Client: The target is a GIY-YIG domain-containing protein from Candidatus Marinimicrobia: MKQGVVYILECSNGSFYTGVTNNLEERLNLHQRGLASKFTAGHRPVKLVWNSDEMNIDDTILLEKQIKGWRGEKKLALINEEYEKLPELARRYSFKNLNLSS

The starting nanobody is: QVQLQESGGGLVQAGGSLRLSCKASGITLKDFETTWYRQAPGKERELVALINRDGDGNTVDSVKGRFTISRDNVQNTVYLEMNNLKPEDTAVYYCNAKSLLGDENYWGQGTQVTVSS

Backbone model:
Amino acid sequence: MKQGVVYILECSNGSFYTGVTNNLEERLNLHQRGLASKFTAGHRPVKLVWNSDEMNIDDTILLEKQIKGWRGEKKLALINEEYEKLPELARRYSFKNLNLSS
Amino acid sequence: QVQLQESGGGLVQAGGSLRLSCKASGITLKDFETTWYRQAPGKERELVALINRDGDGNTVDSVKGRFTISRDNVQNTVYLEMNNLKPEDTAVYYCNAKSLLGDENYWGQGTQVTVSS
Repeated sequence: MKQGVVYILECSNGSFYTGVTNNLEERLNLHQRGLASKFTAGHRPVKLVWNSDEMNIDDTILLEKQIKGWRGEKKLALINEEYEKLPELARRYSFKNLNLSS
Repeated sequence: QVQLQESGGGLVQAGGSLRLSCKASGITLKDFETTWYRQAPGKERELVALINRDGDGNTVDSVKGRFTISRDNVQNTVYLEMNNLKPEDTAVYYCNAKSLLGDENYWGQGTQVTVSS
């Protein structure tokens, strides 16, 4: 089965870049070398601030599109692993760090 | 059937220029990340240049300022323009096209570049 991860980078200007890959280590290396994207190349260094578990390719693409459409508060909630603030994700995706305090 | 065909290699004097082409059929290169690799005899294949799906082209430091990667979406072709060629640039140059998640990964047959001193 083909699988991938969604990831979020924080750029040097404080903006966020969302991407997908089947090999996170290689993809991060390309970003740090300024080879992966003009946006991240111009705002290095970049820092990995969040990534998903491996999921099937279709779910990876859907999640990436969803996160790209989010405004900053939702992105920050995801980065800080505040999954209780993101109910739209709990039904569709499993996250290993989901922590629901009661 | 997917095919990547490199062309434009040859023999050139040091300081000279060449433009390599990677023409694709069976896929649309703008949907792929395209990379030029090179391999000299007895050495490992090394990345030289990458152009992403958005058309951002970048090169490794050893060829920065001398090589330029670009894509023509109408001709479905990726180019590597090589200027100020040096004998150490002598290698077989390969075109690679990889989908966003790497689930499709295609290679060309290679084109020889030989730079004489």

Consultant: Every structure and binding outcome here is a computational prediction, not a measurement.

Client: Numbering each chain sequentially, the first candidate is E33Y+L101H. In CDR1, E33 forms a salt bridge with target R27. In CDR3, L101 lies against target V20, T21 and I57, and its backbone hydrogen-bonds to N22. What happens?

Consultant: Predicted affinity is much lower, and no reliable binding pose emerges. Losing either the charge pair or the nonpolar leucine could be responsible.

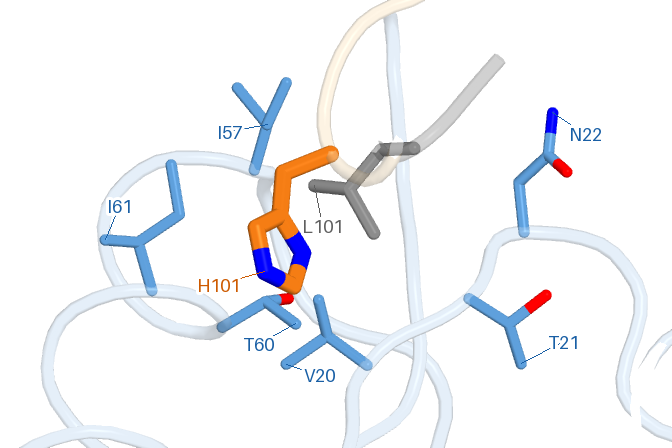
L101H overlaid on the earlier pose near target V20, T21, N22 and I57, with the old side chain gray, the new orange and target residues blue. In every panel, a dashed line is a polar contact in that particular model; some don't hold up in repeat predictions, and the text doesn't count them.

Client: What about D103W? This CDR3 aspartate touches target K2 and pairs with its charge.

Consultant: Predicted binding is greatly improved, making this the incumbent, the design to build on. W103 contacts target K2, Q3, N22 and I57 and hydrogen-bonds to Q3's backbone. Binder L101 also gains contact with target I61 and a backbone-to-backbone hydrogen bond with N22. The broad ring apparently more than repays the lost salt bridge.

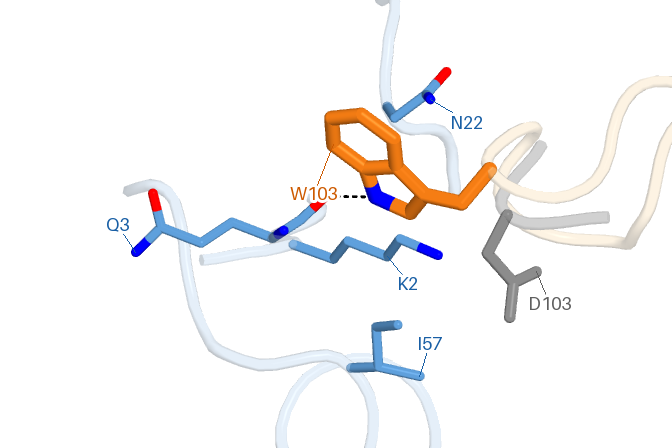
D103W with target K2, Q3, N22 and I57.

Client: Next is G102Y, replacing a glycine that only grazes target N22.

Consultant: Predicted affinity decreases sharply. Y102's backbone hydrogen-bonds to target K2, but binder L101 loses its backbone pairing with target N22. Glycine may permit a loop shape that larger residues disturb.

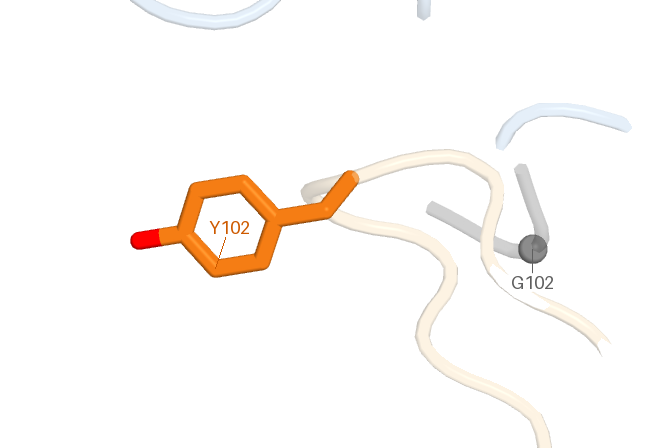
G102Y, with the old binder overlaid on the new pose.

Client: And L100F, where the CDR3 leucine rests against target V20?

Consultant: It is predicted to weaken binding greatly. There is no dependable pose, so contacts cannot explain why.

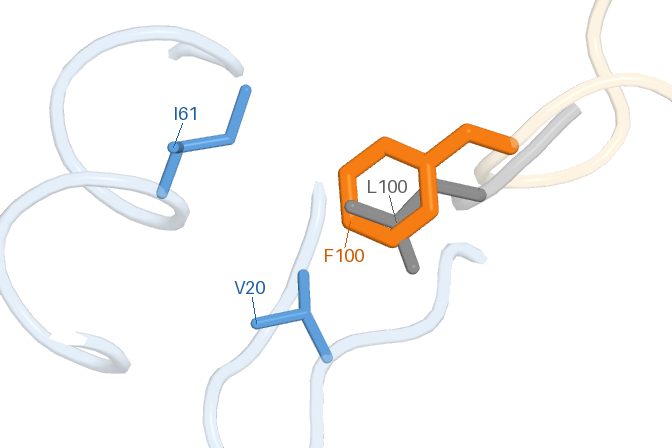
L100F with target V20 and I61.

Client: How does D56N+L101I fare? In CDR2, D56 touches target K38 and hydrogen-bonds to its backbone. L101 contacts target V20, T21, I57 and I61 and bonds with N22.

Consultant: Predicted binding is severely reduced, with no convincing pose. Both replacements look conservative, but one removes a charge and the other moves a branch next to the backbone. Either might matter.

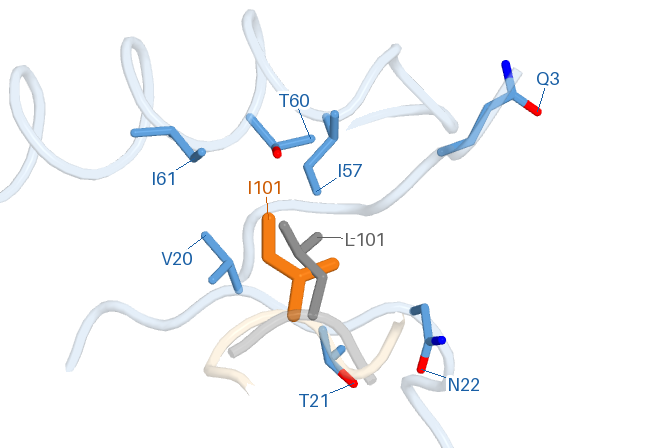
L101I with target V20, T21, N22, I57 and I61.

Client: What of L100F+G102L? The leucine meets target V20, and the glycine brushes N22.

Consultant: The pair is predicted to be very harmful. F100 reaches target V20, T21, N22 and I57, and L102's backbone bonds to K2. However, binder L101 loses target T21 and its hydrogen bonds to N22. The new contacts seem to come at L101's expense, though neither replacement can take sole blame.

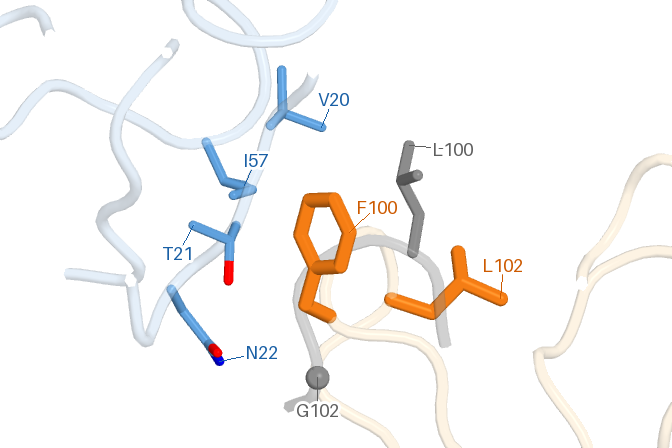
L100F+G102L near target V20, T21, N22 and I57, with the old binder overlaid on the new pose.

Client: Then comes W103L, replacing the tryptophan that spans target K2, Q3, N22 and I57.

Consultant: Predicted affinity is far lower. Leucine keeps only target K2 and I57. Among other shifts, binder L101 loses its backbone pairing with target N22, and binder K98 its salt bridge with target E26. Hydrophobicity alone seems insufficient without tryptophan's breadth and hydrogen-bond donor.

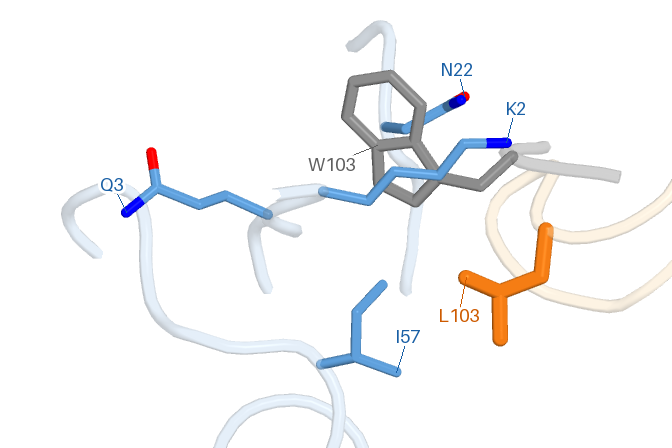
W103L with target K2, Q3, N22 and I57.

Client: In CDR2, N58 touches target L35. What does N58M do?

Consultant: Predicted affinity increases, and this becomes the incumbent. M58 extends across target L35, A36 and S37, although binder L50 eases away from target L30. The longer, flexible side chain probably follows this target loop more closely.

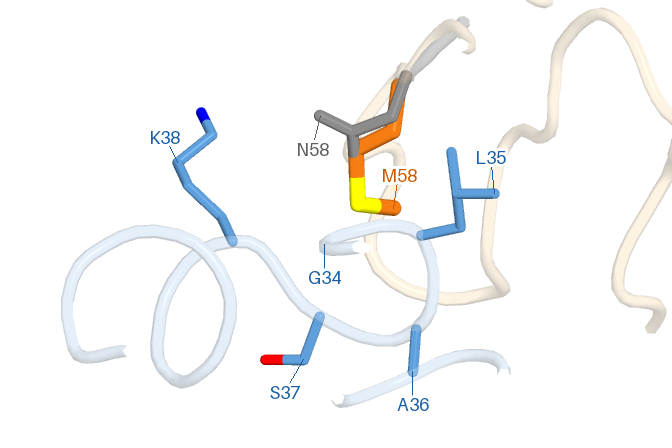
N58M beside target residues G34 through K38.

Client: And N52Q+L101K? In CDR2, N52 hydrogen-bonds to the backbone of target A36, while L101 contacts target V20, T21, N22 and I57.

Consultant: Predicted binding is greatly reduced, and the pose is uncertain. Lysine may bring charge into a largely nonpolar patch, or glutamine may be too long to preserve the hydrogen bond.

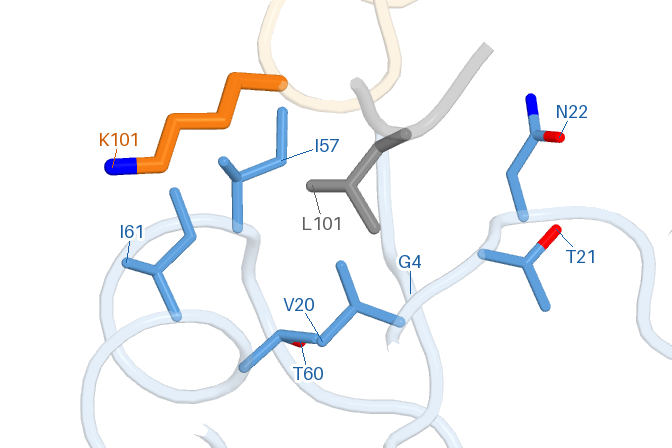
L101K overlaid on the earlier pose near target V20, T21, N22 and I57.

Client: What about F32Y, at a CDR1 position with no consistent target contact?

Consultant: Predicted binding is essentially unchanged, so the incumbent stays. Tyrosine makes no lasting contact either, which presumably leaves its hydroxyl little to contribute.

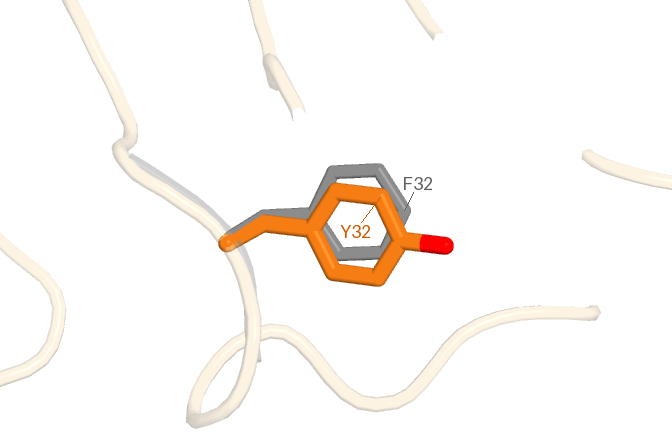
F32Y in the binder.

Client: L100K puts lysine where leucine touches target V20. How does that go?

Consultant: It is predicted to be harmless, but brings no clear gain and is not kept. K100 still touches target V20 and adds a salt bridge with target E64. Its carbon chain may stand in for leucine, while the cost of shedding water offsets the charge pairing.

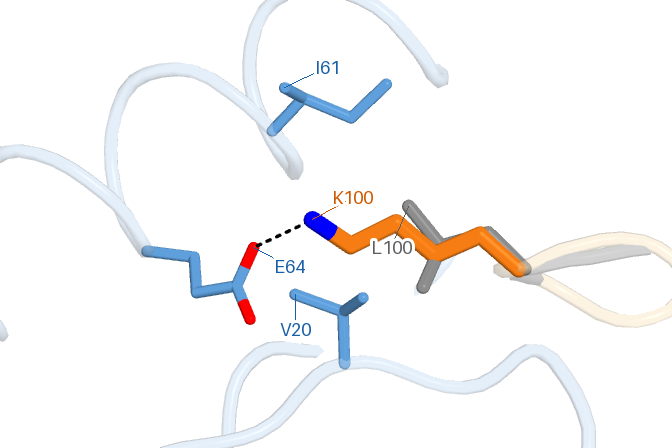
L100K with target V20, I61 and E64.

Client: What does E33Y do alone, replacing the glutamate paired with target R27?

Consultant: Predicted affinity decreases steeply, with no trustworthy pose. This replacement needs no help from L101H to do damage, probably because the salt bridge matters.

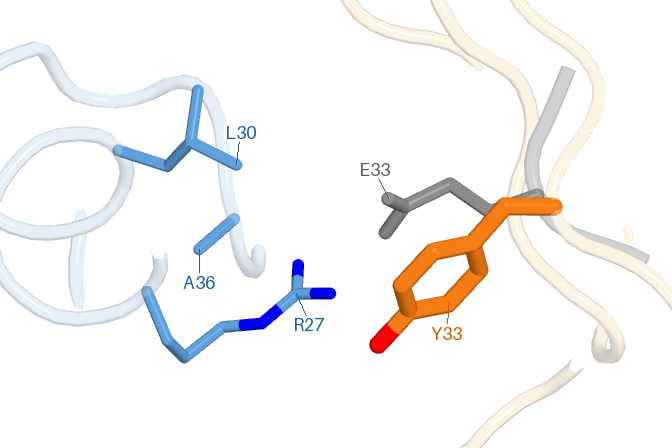
E33Y with target R27, L30 and A36.

Client: Next is D56T. The aspartate lies against target K38 and bonds to its backbone.

Consultant: That is predicted to weaken binding substantially. Threonine still touches K38 but loses the hydrogen bond, suggesting that its hydroxyl cannot substitute for the carboxylate.

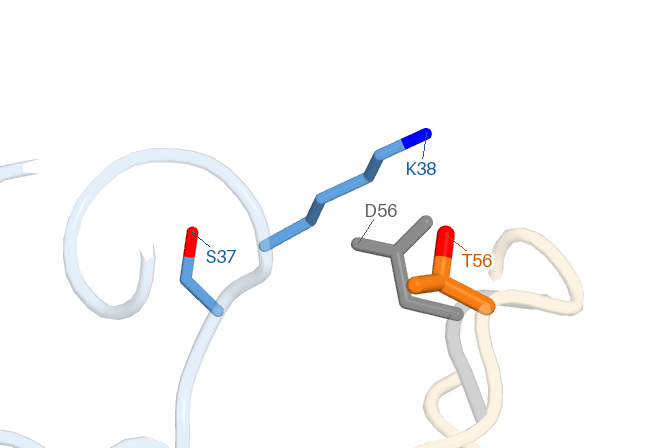
D56T with target S37 and K38.

Client: How about L50V+G57D in CDR2? L50 only skims target L30 and L35, and G57 has no regular partner.

Consultant: Predicted affinity is higher, and both replacements enter the incumbent. D57 forms a salt bridge with target K38, V50 just brushes target L35, and binder L101 loses one hydrogen bond to target N22. The new charge pair is a plausible cause, but its effect is not separated from valine's.

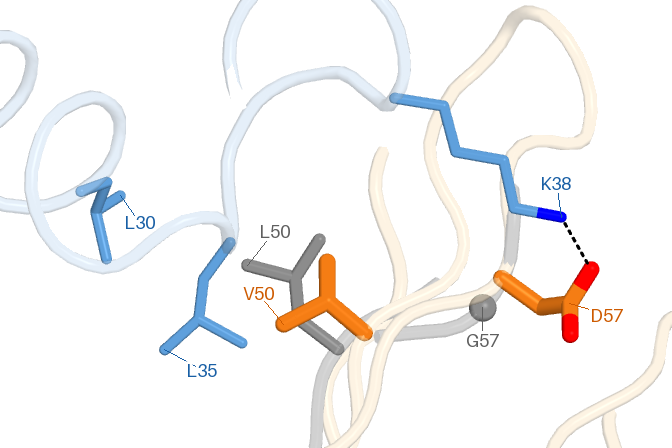
L50V+G57D with target L30, L35 and K38.

Client: And E33W, at the glutamate that bridges to target R27?

Consultant: Predicted binding is much reduced. W33 lies against target R27 and A36, and binder L101 regains its lost bond to target N22. As with tyrosine, an aromatic ring appears a poor exchange for the negative charge.

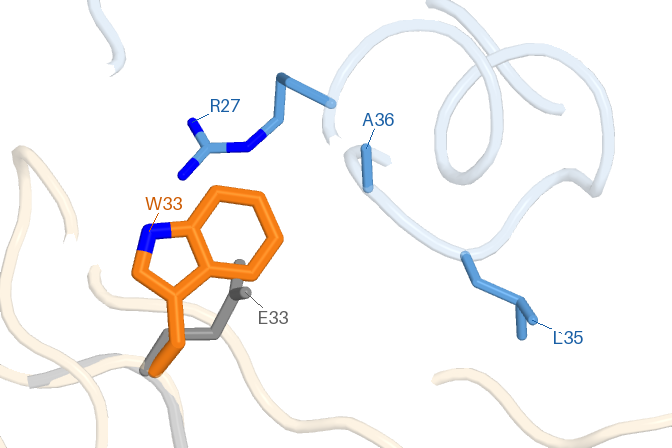
E33W with target R27, L35 and A36.

Client: What happens with D56S, given the aspartate's contact with target K38 and bond to its backbone?

Consultant: Predicted affinity is lower. Serine keeps the contact without the hydrogen bond. Binder D57 trades its salt bridge with K38 for a backbone hydrogen bond, M58 gains contact with K38, and L101 loses target I57. Aspartate at 56 may help hold this region in place.

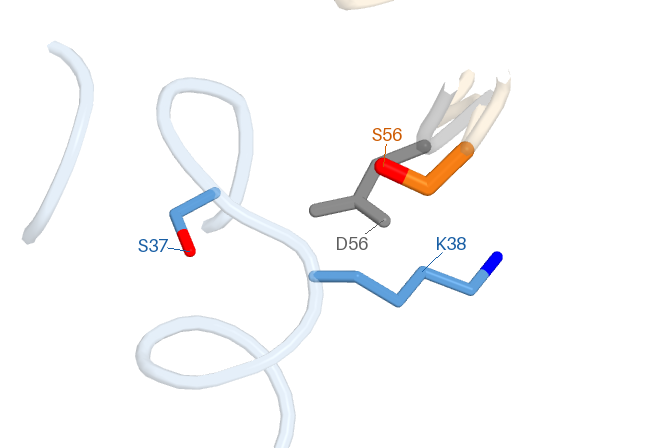
D56S with target S37 and K38.

Client: Which design is best overall?

Consultant: The one carrying L50V+G57D+N58M+D103W, with a confidently modelled interface and far higher predicted affinity than the start: QVQLQESGGGLVQAGGSLRLSCKASGITLKDFETTWYRQAPGKERELVAVINRDGDDMTVDSVKGRFTISRDNVQNTVYLEMNNLKPEDTAVYYCNAKSLLGWENYWGQGTQVTVSS

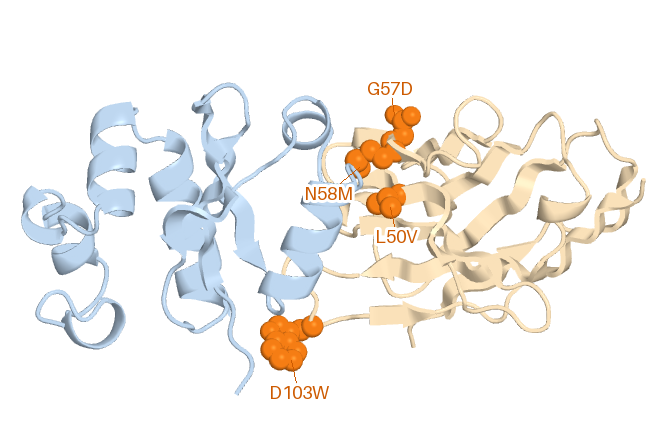
The final complex, with the target pale blue, the binder pale orange and side chains that differ from the start as orange spheres.

Client: So what does this target want from a binder?

Consultant: In CDR3, the predictions favor tryptophan at 103, covering target K2, Q3, N22 and I57, and glycine at 102. Leucine at 101 sits between the target's V20 strand and I57 helix and pairs with N22's backbone, although its replacements never appear alone. Position 100 accepts leucine or lysine, and binder K98 complements target E26.

Elsewhere, they favor glutamate at 33 facing target R27, aspartate at 56 and probably 57 facing target K38, and methionine at 58 along target L35 to S37. Binder N52 bonds to that loop's backbone, while framework L47 and V60 supply nonpolar contact with target L35.

The predictions argue against aromatics at 33, small hydroxyl side chains at 56, phenylalanine at 100, bulk at 102 and leucine at 103. Extra contacts seem a poor bargain when they cost the R27 salt bridge or the N22 backbone pairing.